The target is a cyclic-phosphate processing receiver domain-containing protein from Paenibacillus.

Target sequence: MIDLFLDDLRPCPKGFHIARTVEEAVSICESNNIRRLSLDHDLGGVEGNYTLTGYDFCKWLVEKWVLGDYSALPEAIFLHTSNPVGRDNMRQILHRYNPGEVKVYNSPMPEYNLATGGFVEGF

Starting nanobody, numbered sequentially along the chain: QVQLQESGGGLVQPGGSLRLSCAASGDTSSIQQIGWYRQSPGKQRELVATINSDDSAVHVYSVKGRFTISRENAKNAWYLQMNSLKPEDTGVYYCHAELRFSESSWGQGTQVTVSS

Here is the predicted structure of the unmutated complex.
């Protein structure tokens, strides 16, 4: 099982794998069991006319759940974005379609400093 | 800054093997994750595999069981062992480093061609 951090800019928490785009995160989730998933909303480094967001990733994940495909069923999801509207939208769709096993937190992981991008020592 | 240099690409028949190498120089202690990406003609660059500083590895579905990312024991070098190569694996393979403080670095790329 792995821990996955989706963010286009911030440094990855220690022990996590980094995905910088929704496409990367999807590829990793399709081929690995995920333990903890930490999501940003705003992923502005994506090239092209369309910037996919953490909400777009949540739609992909929820579609898998709705179709009975639990290959990407993390134990926990942390919404680490500083975008309050995006965070609430992601929280709502994950809550609505949650198969009942995924813990969704409306905050970053406690040991992770969102402003500096670093973990507190001792983790 | 970190400089990355790939090597080991070439021409190979379907079913063959290649081992790509990525050598890092500069501030290599800042590397948090090394990734291999590939770009086929006319397509976007796509993730192949990653390995973090804890030696935890991730491989995408299309290469799982055939490709293996690894790290050299003495640090500063990483490998992609590619077995059972297929024509669809053809492309330019790039080494990529995720660094501390939201920085990253790309290598120049190495060509892999799988054809009968």
């Amino acid at each position: 099982m792995i821990d996955l951090f989706l963010d286009d800019l911030r440094p990855c928490p220690k022990g996590f794998h980094i995905a910088r785009t929704v496409e990367e995160a999807v590829s990793i989730c399709e081929s690995n069991n995920i333990r903890r998933l930490s999501l940003d909303h705003d992923l502005g480094g994506v090239e092209g006319n369309y910037t996919l967001t953490g909400y777009d990733f949540c739609k992909w994940l929820v579609e898998k759940w709705v179709l009975g495909d639990y290959s990407a069923l993390p134990e926990a999801i942390f919404l680490h974005t500083s975008n309050p509207v995006g965070r609430d939208n992601m929280r709502q769709i994950l809550h609505r379609y949650n198969p009942g096993e995924v813990k969704v937190y409306n905050s970053p992981m406690p040991e992770y400093n969102l402003a500096t991008g670093g973990f507190v020592e001792g983790f | 800054q970190v400089q990355l240099q790939e090597s080991g690409g070439g021409l190979v028949q379907p079913g063959g093997s290649l081992r790509l190498s990525c050598a890092a120089s500069g501030d290599t202690s800042s590397i948090q994750q090394i990734g291999w990406y590939r770009q086929s003609p006319g397509k976007q660059r796509e993730l192949v595999a990653t390995i973090n500083s804890d030696d935890s590895a991730v491989h995408v579905y299309s290469v799982k069981g055939r490709f293996t990312i690894s790290r050299e024991n003495a640090k500063n070098a990483w490998y992609l062992q590619m077995n059972s190569l297929k024509p669809e694996d053809t492309g330019v393979y790039y080494c990529h480093a995720e660094l501390r403080f939201s920085e990253s670095s790309w290598g120049q790329g190495t060509q892999v061609t799988v054809s009968s």

Every structure and outcome here is a computer prediction, with nothing measured in a lab.

## Step 1: E103P

The first replacement puts proline in place of the binder's E103, a CDR3 residue with no stable contact to the target. Computed binding goes up, and E103P is carried forward.

The proline makes no lasting contact either, but other binder residues adjust. Q32 now rests against target P11 and hydrogen-bonds to the backbone of target C12, while S102 loses its hydrogen bond to the backbone of target L9. Proline restricts backbone motion, so it may work indirectly by changing how the loops sit.

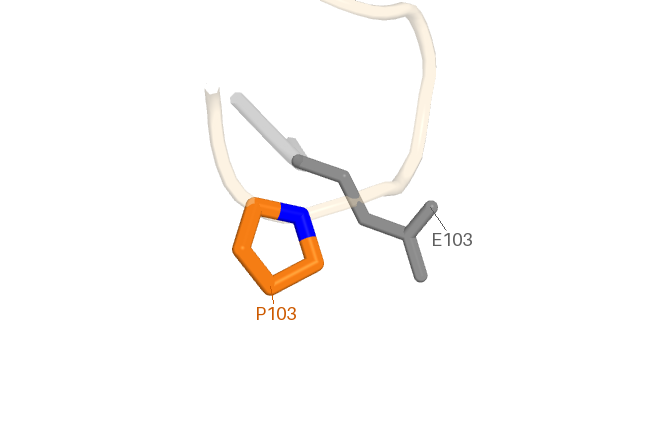
E103P is shown with the old side chain in gray and the new one in orange; target residues, blue in close-ups, are too distant to appear here. Only one of the repeated predictions is pictured each time, with dashes for its possible hydrogen bonds; the text follows the consensus of the predictions, so the two can differ.

## Step 2: T50N

In CDR2, T50 hydrogen-bonds to target H17. Replacing it with asparagine is predicted to diminish binding sharply.

N50 still bonds to H17, so the contacts do not explain the loss. Threonine's compact, branched shape may fit here better than a longer, more polar amide.

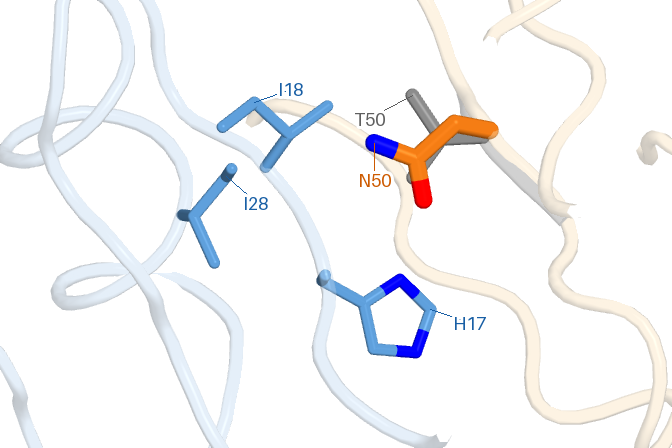
T50N beside target H17, I18 and I28.

## Step 3: Q32E

Q32, in CDR1, touches target P11 and bonds to the backbone of C12. A glutamate in its place is expected to hurt.

E32 holds neither contact. Glutamate has nearly the shape of glutamine, but it is negatively charged and cannot donate a hydrogen bond from its side chain, which may be what the target backbone needs.

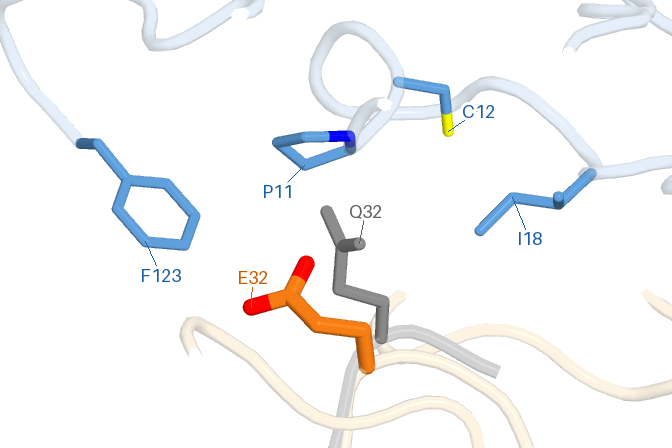
Q32E with target P11, C12, I18 and F123.

## Step 4: Q32W

The same glutamine, with its contacts to target P11 and C12, now becomes tryptophan. The calculation disfavors this replacement, and Q32 stays.

The large ring lies against target C12 and K14, giving up the P11 contact and the backbone hydrogen bond. The new packing apparently does not make up for a well-placed amide.

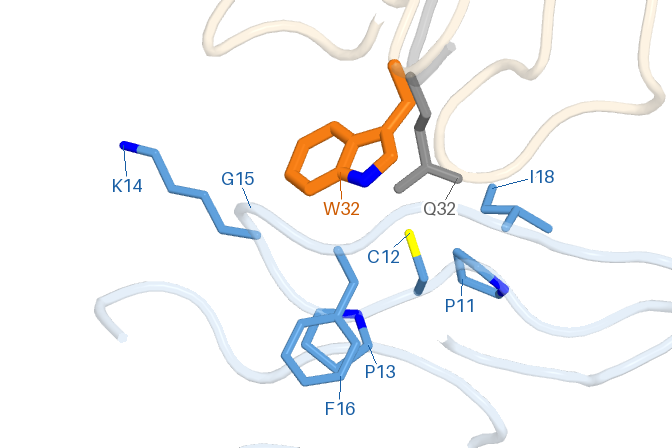
Q32W alongside the target stretch from P11 to F16, plus I18.

## Step 5: N52R

Arginine replaces N52, a CDR2 residue that hydrogen-bonds to the backbone of target G15 and leans on H17. Computed binding goes down steeply.

R52 keeps the G15 bond and spreads over target G15, F16 and H17, but binder Q32 loses its hold on target P11 and C12. Making room for the long side chain may shift the binder enough to disturb a neighboring part of the interface.

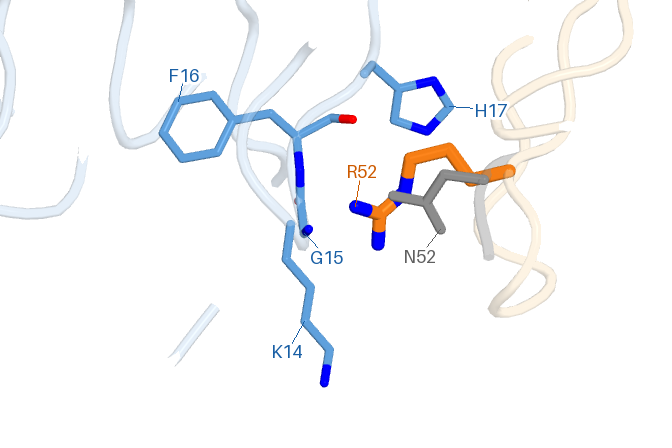
N52R near target K14, G15, F16 and H17.

## Step 6: E98D

E98 in CDR3 lies against target I18 and R20 and forms a salt bridge with that arginine. Aspartate offers the same charge on a side chain one carbon shorter. It is predicted to boost binding, and E98D joins E103P in the best design so far.

D98 retains the salt bridge and the I18 contact. Elsewhere, binder N52 gains a hydrogen bond to the backbone of target F16, and binder R100 meets target P11. Target H17 loses its hydrogen bonds to binder T50 and to the backbone of binder S56. The shorter reach may let the nanobody settle into a better overall position.

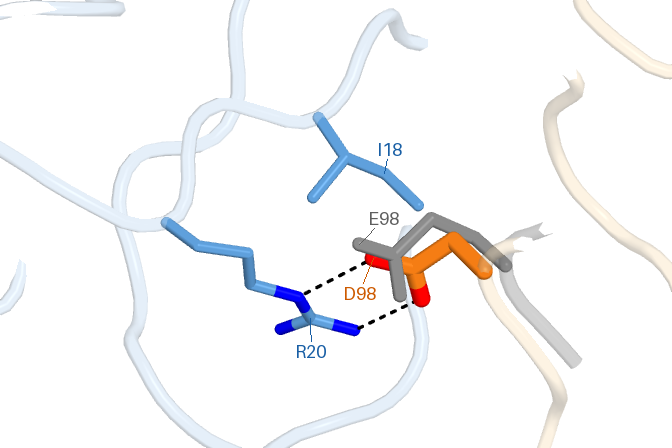
E98D next to target I18 and R20.

## Step 7: R100A

R100, the CDR3 arginine now touching target P11, is trimmed to alanine. Computed binding stays about level, so the best design so far keeps R100.

Alanine still reaches P11. This suggests that the contact depends on the part of the residue near the backbone, with little contribution from the charged tip.

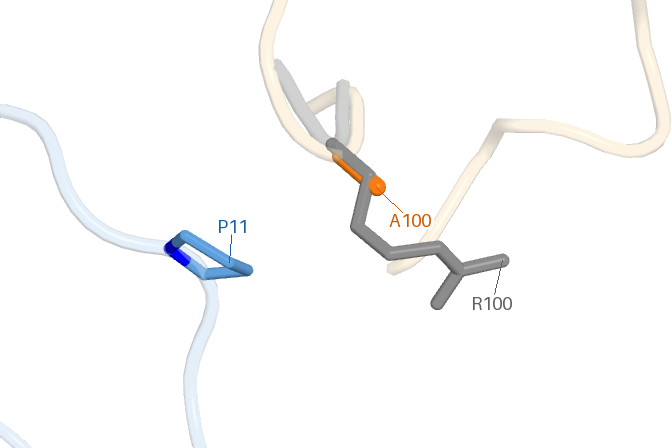
R100A beside target P11.

## Step 8: F101L

Next door in CDR3, F101 also rests on target P11. Changing it to leucine is expected to make little difference, and the replacement is set aside.

L101 makes the same contact, so an aromatic ring seems unnecessary for covering this proline.

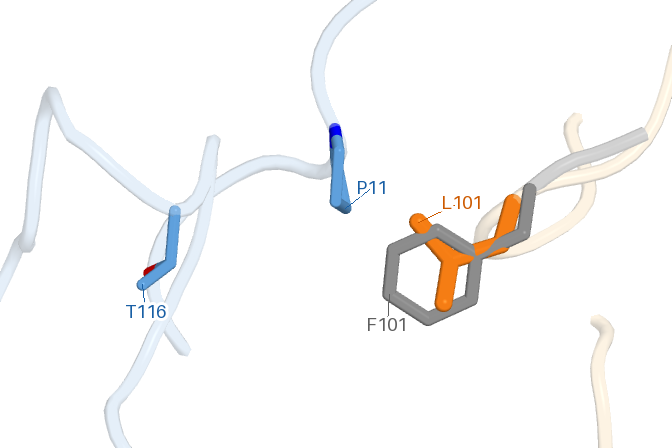
F101L with target P11 and T116.

## Step 9: A57I

A57 in CDR2 only grazes target H17. Putting the bulkier isoleucine here is disfavored by the calculation.

I57 makes no more of that contact than alanine does. Binder T50 regains its bond to target H17, and the backbone hydrogen bond to target S31 passes from binder H59 to Y61. The added bulk may nudge this stretch without earning new packing, though the contacts give no clear cause for the loss.

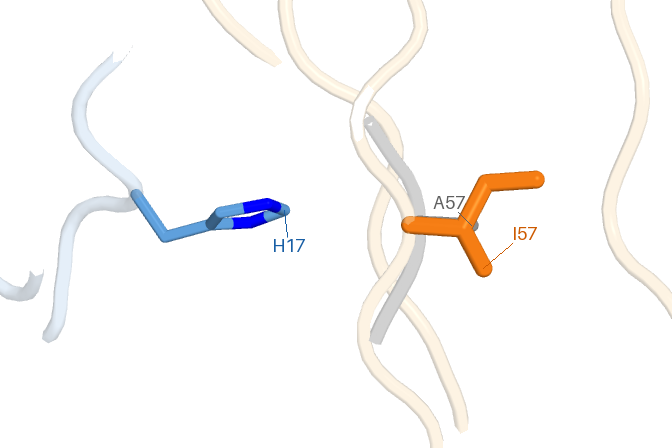
A57I near target H17.

## Step 10: H59N

This step swaps asparagine for H59, a CDR2 residue whose backbone hydrogen-bonds to target S31. Predicted binding is essentially unchanged, and H59 remains.

N59 forms the same bond. Because the main chain supplies it, the choice of side chain probably matters little.

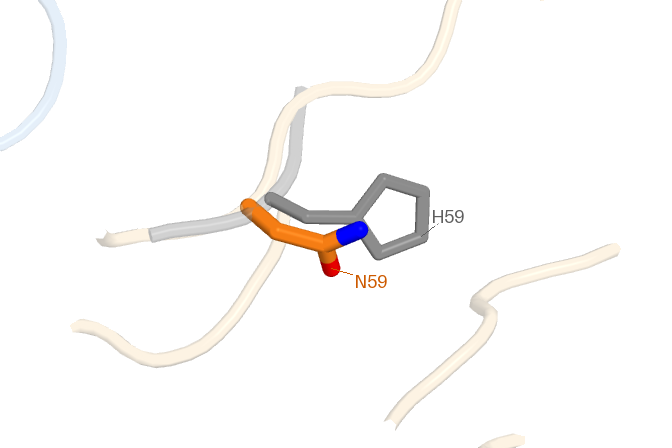
H59N, with no target residue close enough to be drawn.

## Step 11: V58T

V58 in CDR2 nestles among target I2, H17, I28 and N32. Threonine has almost the same shape, with a hydroxyl in place of one methyl group. The replacement is expected to hurt badly.

The prediction cannot place this variant reliably on the target, so there are no new contacts to interpret. A likely reason for the loss is the cost of burying a polar hydroxyl against the target's oily isoleucines.

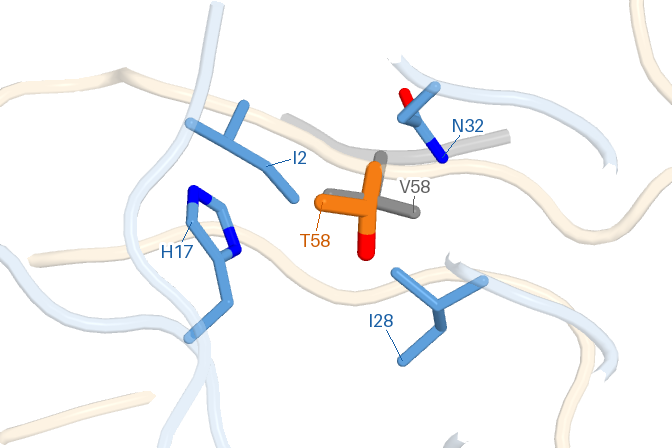
V58T among target I2, H17, I28 and N32.

## Step 12: N52Y

In the best design so far, binder N52 hydrogen-bonds to the backbones of target G15 and F16. With tyrosine in its place, computed binding goes down by a wide margin.

No dependable binding arrangement emerges. Together with the arginine result, this suggests that a small polar side chain fits close to the target backbone here, while a large one gets in the way.

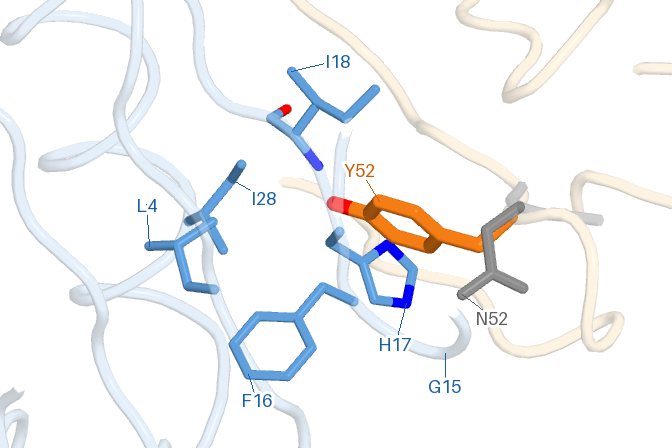
N52Y laid onto the earlier design's pose, with target L4, G15, F16, H17, I18 and I28.

## Step 13: V58Y

Tyrosine now replaces binder V58, in the hollow formed by target I2, H17, I28 and N32. The calculation strongly disfavors it.

The binder's position is again too uncertain for its contacts to be read. Where threonine changes polarity, tyrosine also adds a great deal of volume, probably more than this site can hold.

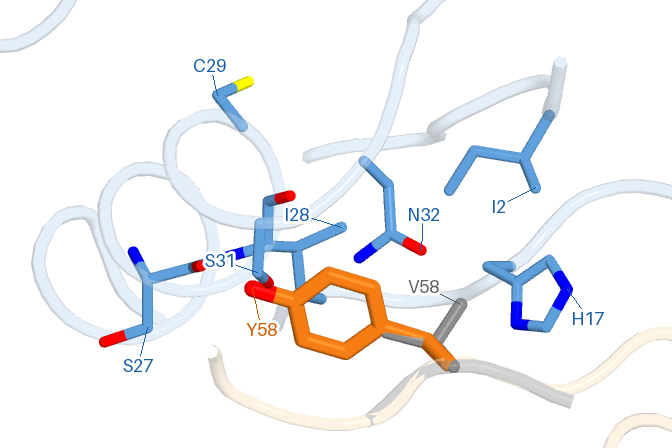
V58Y superimposed on the earlier design's pose, with target residues including I2, H17, I28 and N32.

## Step 14: D98N

Binder D98 touches target I18 and forms the salt bridge to R20. Asparagine keeps its size and removes its charge. This is predicted neither to boost nor to diminish binding appreciably, so D98 stays.

N98 still touches I18 and now hydrogen-bonds to R20. A short polar side chain therefore seems to matter more here than a negative charge. The bond to target S31 also moves from binder H59 to Y61, as it does with A57I, suggesting that this shift need not be costly.

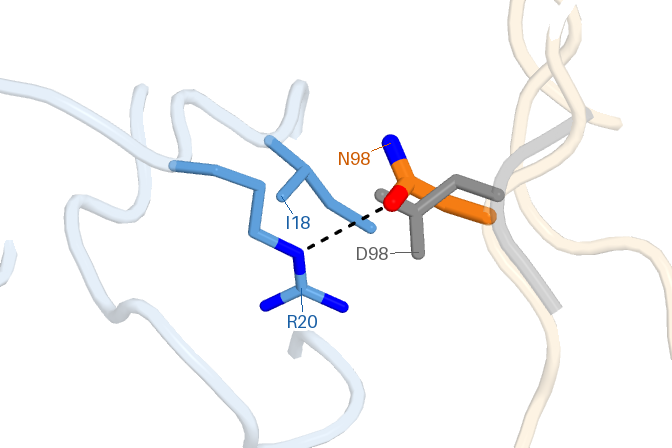
D98N beside target I18 and R20.

## Step 15: D54E

D54 in CDR2 hydrogen-bonds to the backbone of target G15. Lengthening it to glutamate is expected to help, and D54E is carried forward with E103P and E98D.

E54 gives up the G15 bond and lies against target K14. The extra carbon may allow better packing along the lysine. Opposite charges could contribute too, although no salt bridge is predicted.

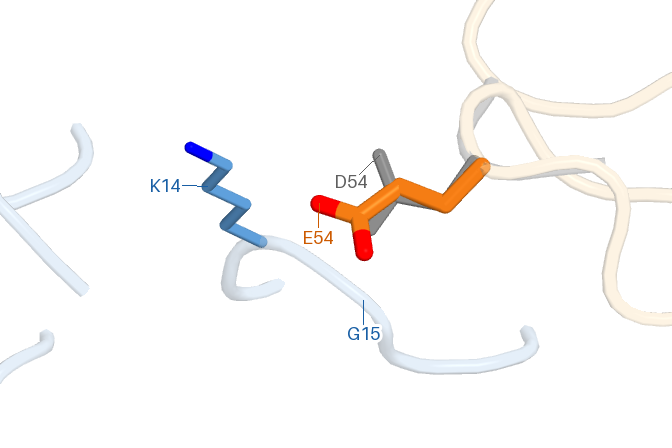
D54E with target K14 and G15.

## Step 16: F101Y

Tyrosine adds a hydroxyl to binder F101, the ring resting on target P11. The calculation shows no real preference, and phenylalanine is retained.

Y101 covers P11 and gains no new partner. Phenylalanine, leucine and tyrosine all seem to supply enough nonpolar surface for this contact.

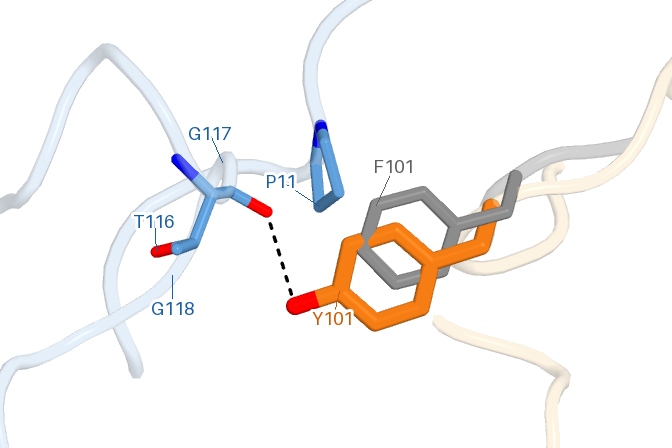
F101Y near target P11, T116, G117 and G118.

## Step 17: T50D

By now, binder T50 only brushes target H17. Replacing it with aspartate is predicted to diminish binding.

D50 does form a hydrogen bond to H17, just as asparagine does, yet both fare worse than threonine. The bond may not repay the cost of pulling a very polar group out of water, or of losing threonine's branched shape.

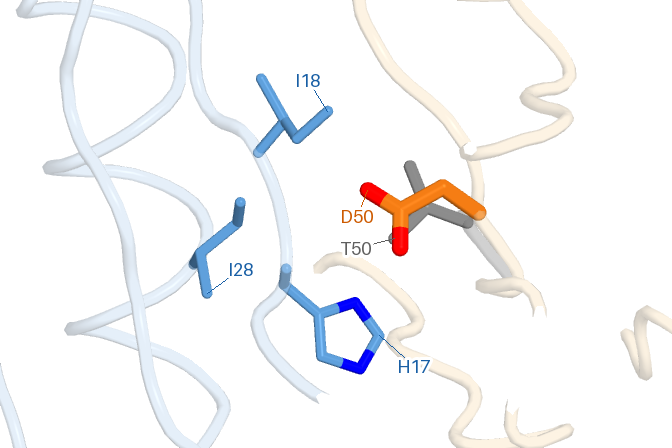
T50D alongside target H17, I18 and I28.

## Step 18: V58N

Asparagine takes the place of binder V58, which still sits against target I2, H17, I28 and N32. Computed binding goes down sharply.

N58 touches I28 and hydrogen-bonds to target N32, but the contacts with I2 and H17 disappear. The bond to target S31 again switches from binder H59 to Y61. As with threonine and tyrosine, the likely problem is the loss of a compact, wholly nonpolar side chain.

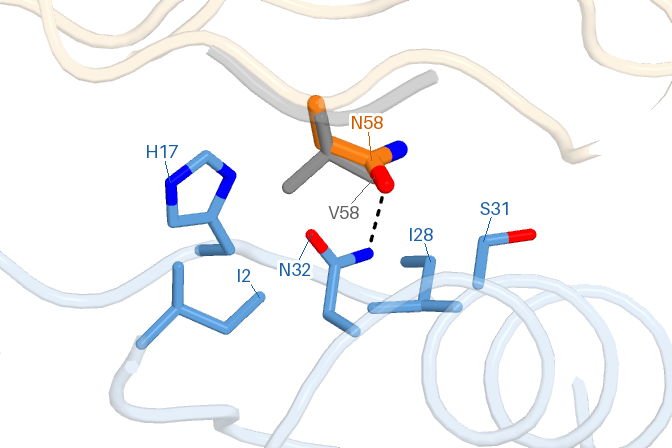
V58N among target I2, H17, I28, S31 and N32.

## Step 19: A57T

Binder A57, in glancing contact with target H17, becomes threonine. Computed binding holds roughly steady, and the replacement is not kept.

T57 skims target I2 and H17, and binder T50 recovers its hydrogen bond to H17. This position appears to accept a modest increase in size, with isoleucine perhaps going too far.

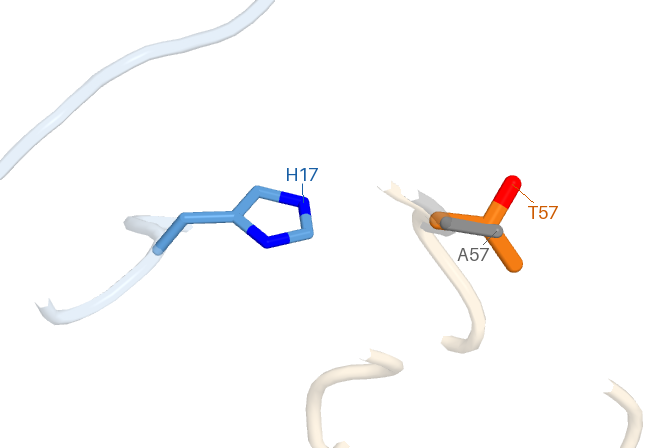
A57T beside target H17.

## The final design

The overall best design combines D54E, E98D and E103P, and its predicted binding is far better than that of the starting nanobody. Its interface is modelled with confidence.

Final sequence: QVQLQESGGGLVQPGGSLRLSCAASGDTSSIQQIGWYRQSPGKQRELVATINSEDSAVHVYSVKGRFTISRENAKNAWYLQMNSLKPEDTGVYYCHADLRFSPSSWGQGTQVTVSS

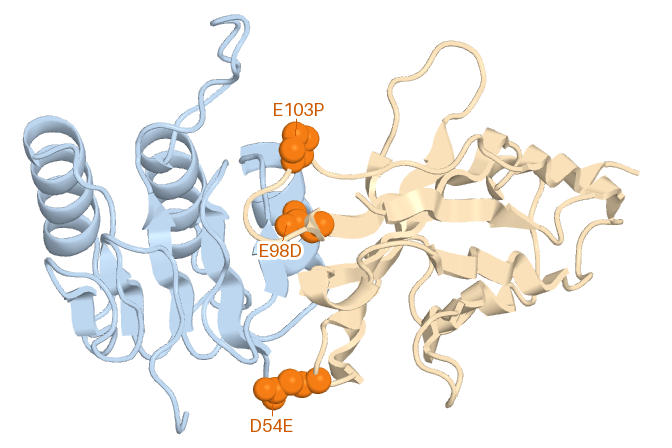
The whole final complex, with the target in pale blue, the binder in pale orange and the side chains that differ from the start as orange spheres.

## What this target wants from a binder

The predictions favor a close fit between CDR2 and the surface around target H17. Binder position 58 does best with valine, small and nonpolar against target I2 and I28. Position 52 does best with asparagine, whose short amide bonds to the backbone of target G15 and F16. Threonine is preferred at 50, alanine or threonine at 57, and glutamate at 54, where it reaches target K14.

In the other binder loops, the calculation favors glutamine at 32 for the backbone of target C12, a short aspartate or asparagine at 98 facing target R20, and proline at 103, probably for its effect on loop shape. Positions 59, 100 and 101 tolerate the replacements tried.

Binder Q33 also contacts target I18, while framework residues Y37, L47 and K64 meet target E24, I28 and S31, respectively. These positions are never varied, so their preferences remain unknown.

The predictions argue against polar or bulky residues at 58, large side chains at 52, isoleucine at 57, glutamate or tryptophan at 32, and asparagine or aspartate at 50. On this surface, they seem to favor side chains of suitable length and polarity over those that simply add a hydrogen bond or more bulk.